Side-chain recognition at a helical face of a VRR-NUC domain protein

A helical surface with few side chains to grip poses a particular chemical problem: a partner must cover its nonpolar patches while satisfying the charged and polar groups among them. Here the target is a VRR-NUC domain-containing protein from Bacteroidota, and the binder is a 63-residue miniprotein. All structures and outcomes that follow are computed predictions, with no experimental check.

Target sequence: MRILQQIVSILSGMTYPKAFQPTSFEASAFDQQILSIPKCVVRFRKWTGAPVKETFGGKPIVDYNGQPLFAELAIMKTFQDDGWQTRWVETYGKKTPICLLDWKDDKYANQIHEPFEDATITELLAAIAHVNNDRYAGCWDVVSKKGEQILFAESKRTKKDSVRQSQQTWLAAALRLGLKEENFLMVEWDFLP

Starting binder: MRLLQPPKPVKPSDIERYRLREYGDYIALFLHLKDGTVKAFVYEKSDTEGFRRALERYVYPLR

Backbone model:
Amino acid sequence: MRILQQIVSILSGMTYPKAFQPTSFEASAFDQQILSIPKCVVRFRKWTGAPVKETFGGKPIVDYNGQPLFAELAIMKTFQDDGWQTRWVETYGKKTPICLLDWKDDKYANQIHEPFEDATITELLAAIAHVNNDRYAGCWDVVSKKGEQILFAESKRTKKDSVRQSQQTWLAAALRLGLKEENFLMVEWDFLP
Amino acid sequence: MRLLQPPKPVKPSDIERYRLREYGDYIALFLHLKDGTVKAFVYEKSDTEGFRRALERYVYPLR
Repeated sequence: MRILQQIVSILSGMTYPKAFQPTSFEASAFDQQILSIPKCVVRFRKWTGAPVKETFGGKPIVDYNGQPLFAELAIMKTFQDDGWQTRWVETYGKKTPICLLDWKDDKYANQIHEPFEDATITELLAAIAHVNNDRYAGCWDVVSKKGEQILFAESKRTKKDSVRQSQQTWLAAALRLGLKEENFLMVEWDFLP
Repeated sequence: MRLLQPPKPVKPSDIERYRLREYGDYIALFLHLKDGTVKAFVYEKSDTEGFRRALERYVYPLR
């Protein structure tokens, strides 16, 4: 019966969006532990319309239902369409993160901060950051909540992006506060051929 | 390596409200500031003196 109890525990875990059902795991080694991070692989359509002028350091542009988006925003909108409260959480150059619902085709400094409506997400981020040497740097791109479920999703382009050290330290801090590997999702993506 | 940072000062007049939450073997004190930001201080449950000092500094003066 212990095997059935373990299977039930796994089945009571995260209810991922259909588009992002994990099909494998990314192994991550930190502090002599081997972690199994859920991973899905997705394909996006390349944007071929009018150029986006402000690409935040040259981010590739996805065609998301006729809208030019960064991969992070496409992932965010997919979570939103599945009923999650979601933000693109960007920590570049800031002591506190900027929470984005969109990207205005403008400088990073002019983007609109849209905080989470559920204060428990903001609290969780602050708690993880405190455990992470008072640093938000390394927070995964897309932070989502649906009921009691919390997901940190990271976009990684196939063969072009790698997991950063700061993202590994964020993960470790979250695990110390009682989150689990299932609260993290690697969204590996590339363009359609 | 130390797991928790010493609390950074927060002016009592900047605090709108507080909240306490447990995370396994930890207790977090959240200070919701008037500018809309949240500061967190996370203590091991075994660090009863550190947690008590945080309450004395940030919570008791609000009452």

Residues numbered up to 63 below belong to the binder, and all higher numbers to the target. The site centres on a target helix bearing acidic E123, small A126 and A127, and then H130 and V131. Polar N133 and D134 follow in a loop, and R176 and L177 lie on a neighbouring helix. The starting binder lays three strands across this face, with its N-terminal loop near N133. Each mutant is compared with the reference, the best design up to that point.

1. Put simply, E16K is predicted to make the binder stick to the target about as before. Position 16, in the first strand, makes no lasting contact with either charge. The salt bridge from binder R21 to target E123 disappears, apparently at little cost, perhaps because R19 also pairs with that carboxylate. The starting design remains the reference.

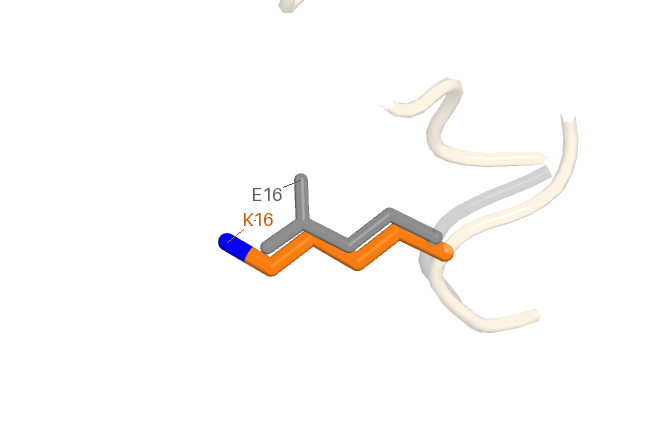
E16K, with the old side chain in gray and the new in orange; target residues, blue in these close-ups, are too distant to appear here. Here and below, any dashes link polar atoms that lie close in one sampled model; the text follows the consensus of the predictions, so the two can differ.

2. Y23L renders the binder neither more nor less potent in predicted binding. Tyrosine in the first strand rests against target L124 and L177, whereas the shorter leucine only grazes A127 and L177. Full aromatic coverage of this patch seems dispensable, at least when the replacement is still nonpolar. The reference keeps Y23.

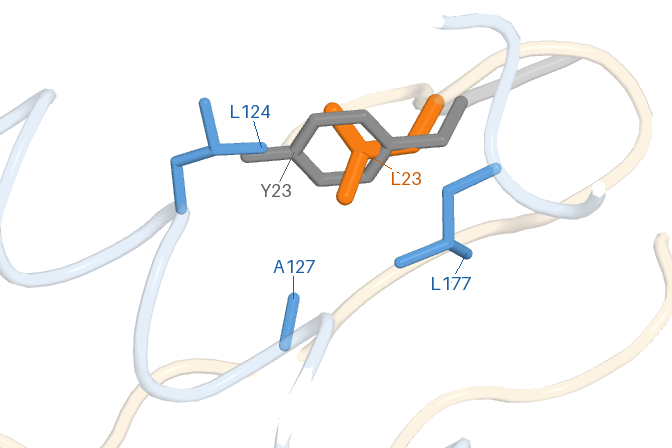
Y23L with target L124, A127 and L177.

3. If H32R were made, binding would probably be compromised. Histidine in the second strand both lies against target E123 and hydrogen-bonds to it. Arginine might seem a natural partner for glutamate, but it only brushes A119, and the binder moves, bringing its Y26 against target R176. The likely lesson is that a compact, well-placed donor serves better here than a long cation. H32 stays.

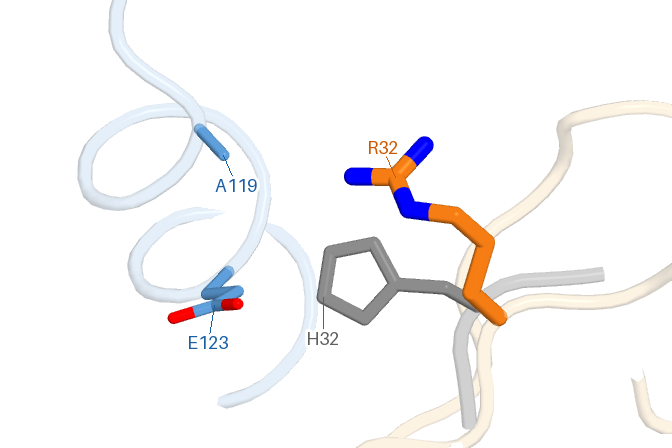
H32R with target A119 and E123.

4. Swapped into the reference, the F41H change boosts predicted binding. The third-strand phenylalanine has only marginal contact with target H130, and the histidine has no persistent contact at all. The differences lie elsewhere: binder R2 gains a backbone hydrogen bond to target R176, while A40 and V42 lose theirs to H130 and V42 leaves V131. The benefit may come indirectly from a reseating of the N-terminal loop, though the contacts do not establish a cause. This mutant becomes the reference.

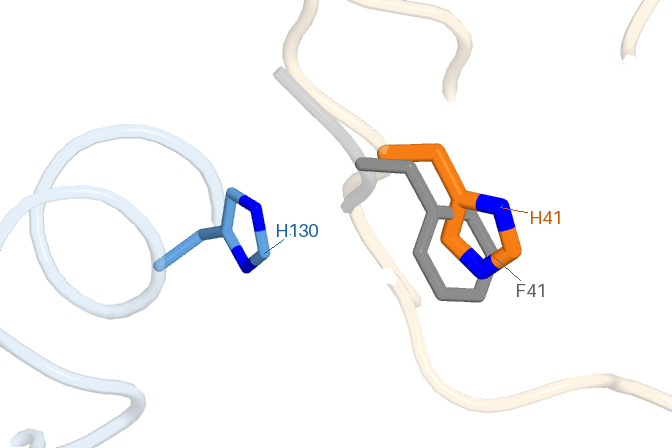
F41H with target H130.

5. Put simply, R2D is expected to make the binder stick less tightly. The backbone hydrogen bond from this loop residue to target R176 is lost, and aspartate finds no partner. Binder L4 also leaves V131 and Q5 loses a backbone bond to H130, while A40 and V42 recover their earlier contacts. The loop and the third strand appear to offer alternative ways of holding H130 and V131, with the loop arrangement preferred. R2 is retained.

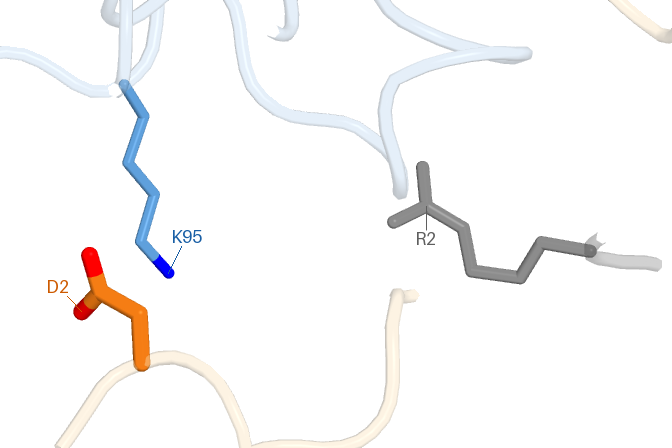
R2D with target K95, the old binder superimposed on the new pose.

6. F30K renders the binder far less potent in predicted binding. The phenylalanine, in the second strand, covers target E123 and A127. With lysine the complex has no reliable modelled arrangement, so new contacts cannot be assigned. Presumably the nearby acid cannot compensate for replacing a broad nonpolar ring with a flexible, charged chain that is costly to bury. The change is discarded.

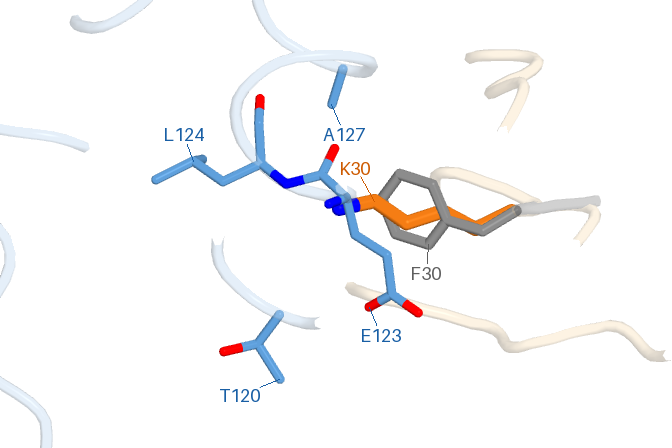
F30K with target T120, E123, L124 and A127, the mutant superimposed on the earlier design's pose.

7. If R17K were made, binding would probably be all but untouched. Neither side chain at this first-strand position engages the target consistently, and the positive charge is conserved, so little difference is to be expected. The reference stands.

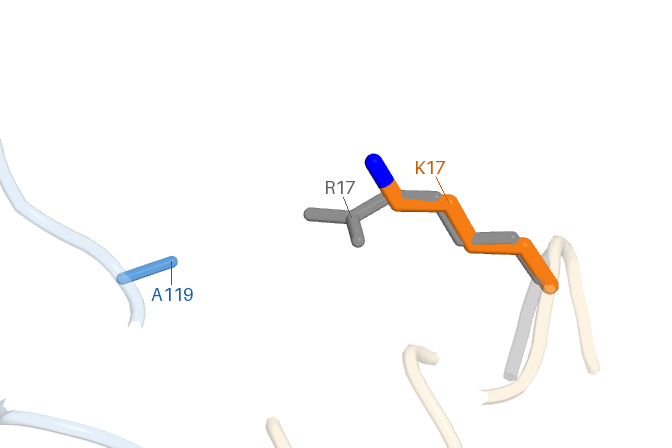
R17K with target A119.

8. Introduced into the reference, P7T impairs predicted binding. Proline touches target H130 only lightly and threonine makes no stable contact, yet the loss extends along the loop: R2, L4 and Q5 release R176, V131 and H130, respectively. Binder A40 regains its bond to H130, and V42 returns to V131. Proline restricts backbone rotation, so it may serve mainly to hold the loop in a binding shape. P7 is kept.

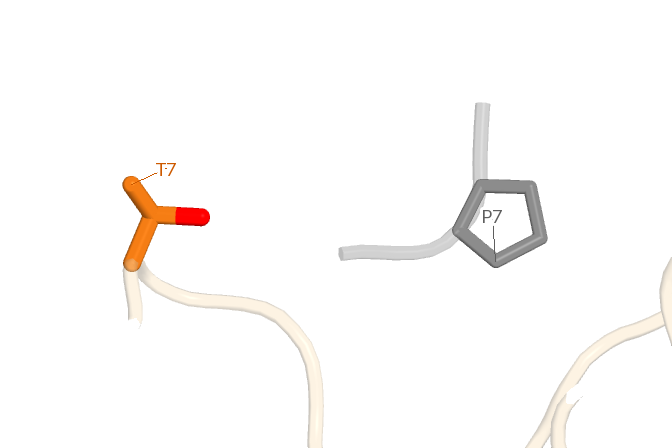
P7T, the old binder superimposed on the new pose, with no target residue near enough to draw.

9. Put simply, Q5I makes the binder stick more tightly in the prediction. Isoleucine preserves the loop's backbone hydrogen bond to target H130 and adds side-chain contact with N133 and D134. Although these residues are polar, their carbon atoms offer a surface to lean on, and a branched side chain, less flexible than glutamine, plausibly settles there at lower entropic cost. The reference now carries F41H+Q5I.

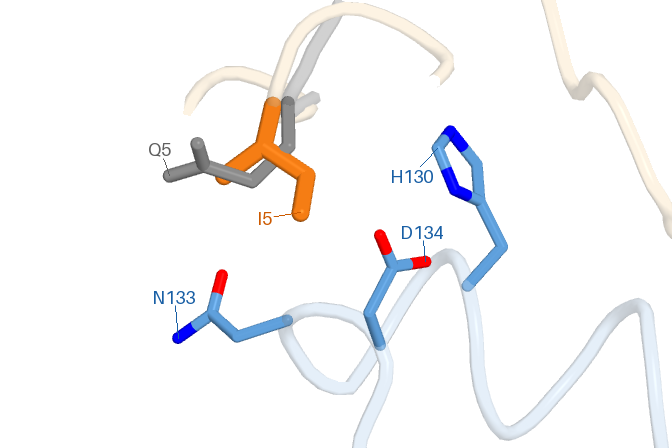
Q5I with target H130, N133 and D134.

10. E16K, tested on this new background, renders the binder neither more nor less potent in modelled binding. Once again neither glutamate nor lysine holds on to the target, which suggests that charge at this position matters little to recognition. The reference keeps E16.

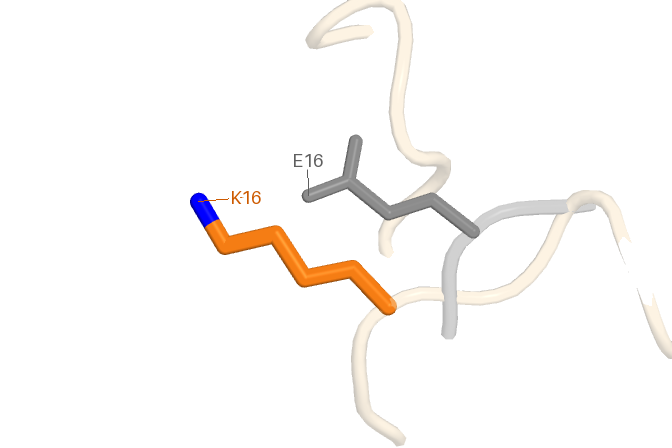
E16K, with no target residue within drawing distance.

11. If A40V were made, binding would probably be severely compromised. Alanine in the third strand sits against target A126 and A127. Valine keeps both and reaches H130 as well, but binder P7 loses H130, and V38 loses T122 and E123. Where alanine meets alanines the backbones approach closely, and two extra methyl groups probably wedge the surfaces apart. A40 stays.

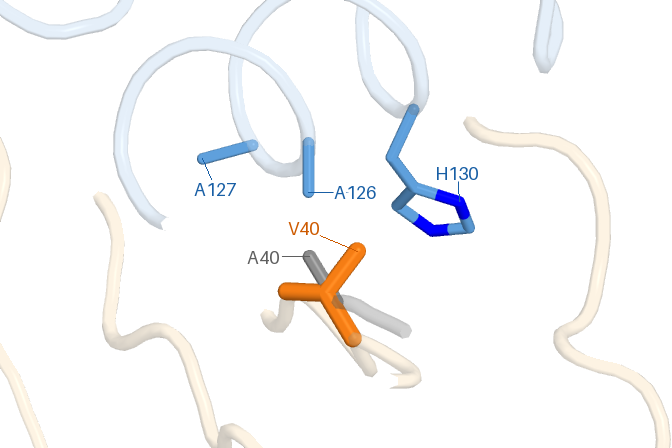
A40V with target A126, A127 and H130.

12. Placed in the reference, the Y26N change greatly impairs predicted binding. The second-strand tyrosine hydrogen-bonds to target R176 and lies against both R176 and L177. Asparagine bonds to their backbone but supplies no comparable cover. Binder R2 loses R176, I5 loses D134 and V38 loses E123, while A40 gains a bond to H130 and V42 gains contact with V131 and L177. Hydrogen bonding alone seems a poor substitute for the ring, and Y26 is retained.

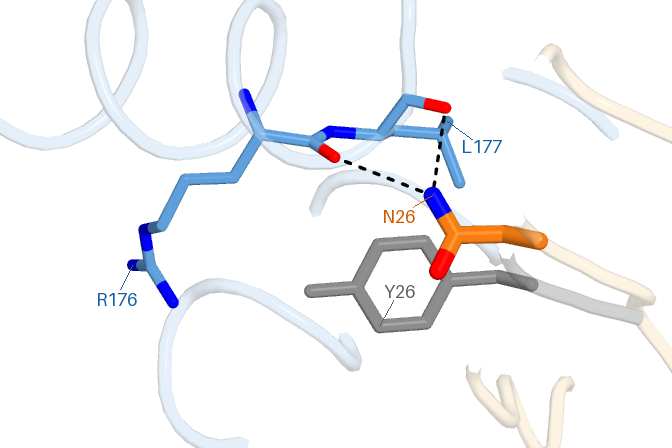
Y26N with target R176 and L177.

13. Put simply, Y60E is predicted to leave the binder sticking much as before. This position, in the binder's helix, lies outside the interface with either side chain. Binder R2 comes close to the like charge of target R176, without an evident net penalty. The reference is unchanged.

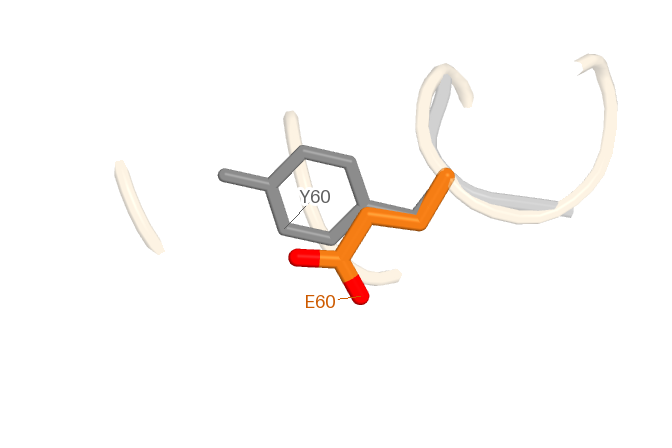
Y60E, with no target residue close enough to show.

14. L4Q renders the binder far less potent in predicted binding. Leucine makes a hydrophobic contact with target V131 that the polar glutamine does not maintain. Binder L3 takes its place on V131, but the backbone bonds from R2 to R176 and from I5 to H130 are lost, along with the contact of I5 with D134. L4 thus appears to anchor the loop in register, and it is kept.

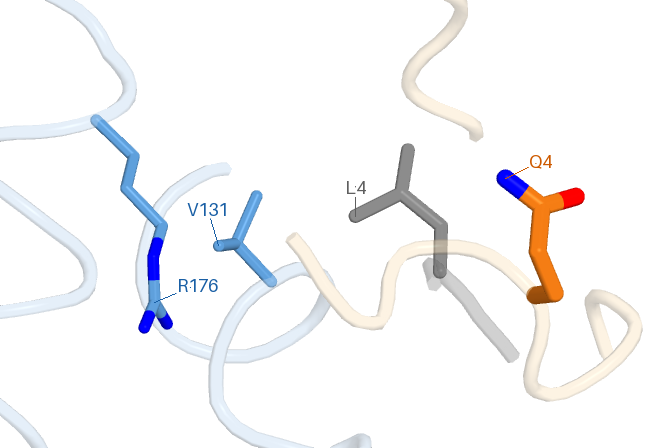
L4Q with target V131 and R176.

15. If V38A were made, binding would probably be badly compromised. Valine in the third strand fits against target T122 and E123, whereas alanine only skims T122, A126 and Y136. Removing two methyl groups likely leaves this edge underfilled, and alanine is also less inclined to form a strand. The reference keeps V38.

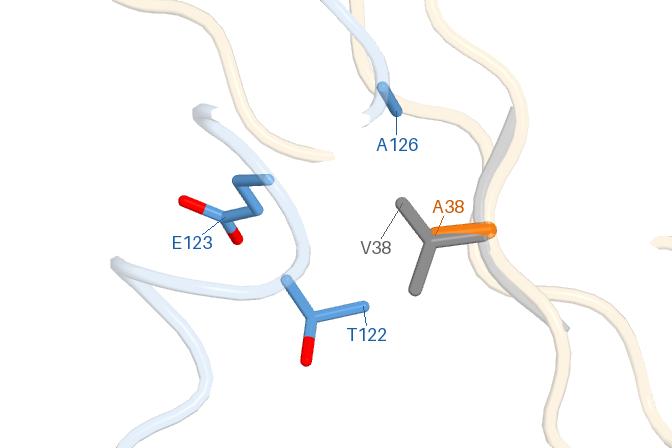
V38A with target T122, E123 and A126.

The best design overall is F41H+Q5I. It is predicted to bind far better than the starting binder, and its interface is modelled with confidence.

Final binder: MRLLIPPKPVKPSDIERYRLREYGDYIALFLHLKDGTVKAHVYEKSDTEGFRRALERYVYPLR

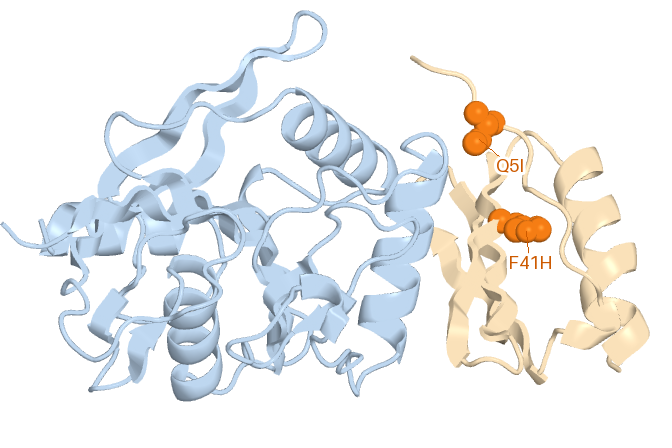
The final complex, with the target in pale blue, the binder in pale orange and the side chains that differ from the start as orange spheres.

Along the target helix, the predictions favor nonpolar side chains of closely matched size: aromatic F30 over E123 and A127, valine at 38 against T122 and E123, and small alanine at 40 against A126 and A127, with V42 beside A127 and H130. Target E123 takes a hydrogen bond from H32 and a salt bridge from R19. Target R176 and L177 are best served by the ring and hydroxyl of Y26, while position 23 accepts leucine as well as tyrosine.

The predictions also favor a well-seated N-terminal loop, with R2 bonded to R176, hydrophobic L4 on V131, branched I5 against N133 and D134, and proline at 7. Histidine is preferred to phenylalanine at 41, apparently indirectly, and positions 16, 17 and 60 tolerate the changes tried. The changes to avoid are long cations at 30 or 32, added bulk at 40, lost bulk at 26 or 38, and replacements at 2, 4 or 7 that loosen the loop.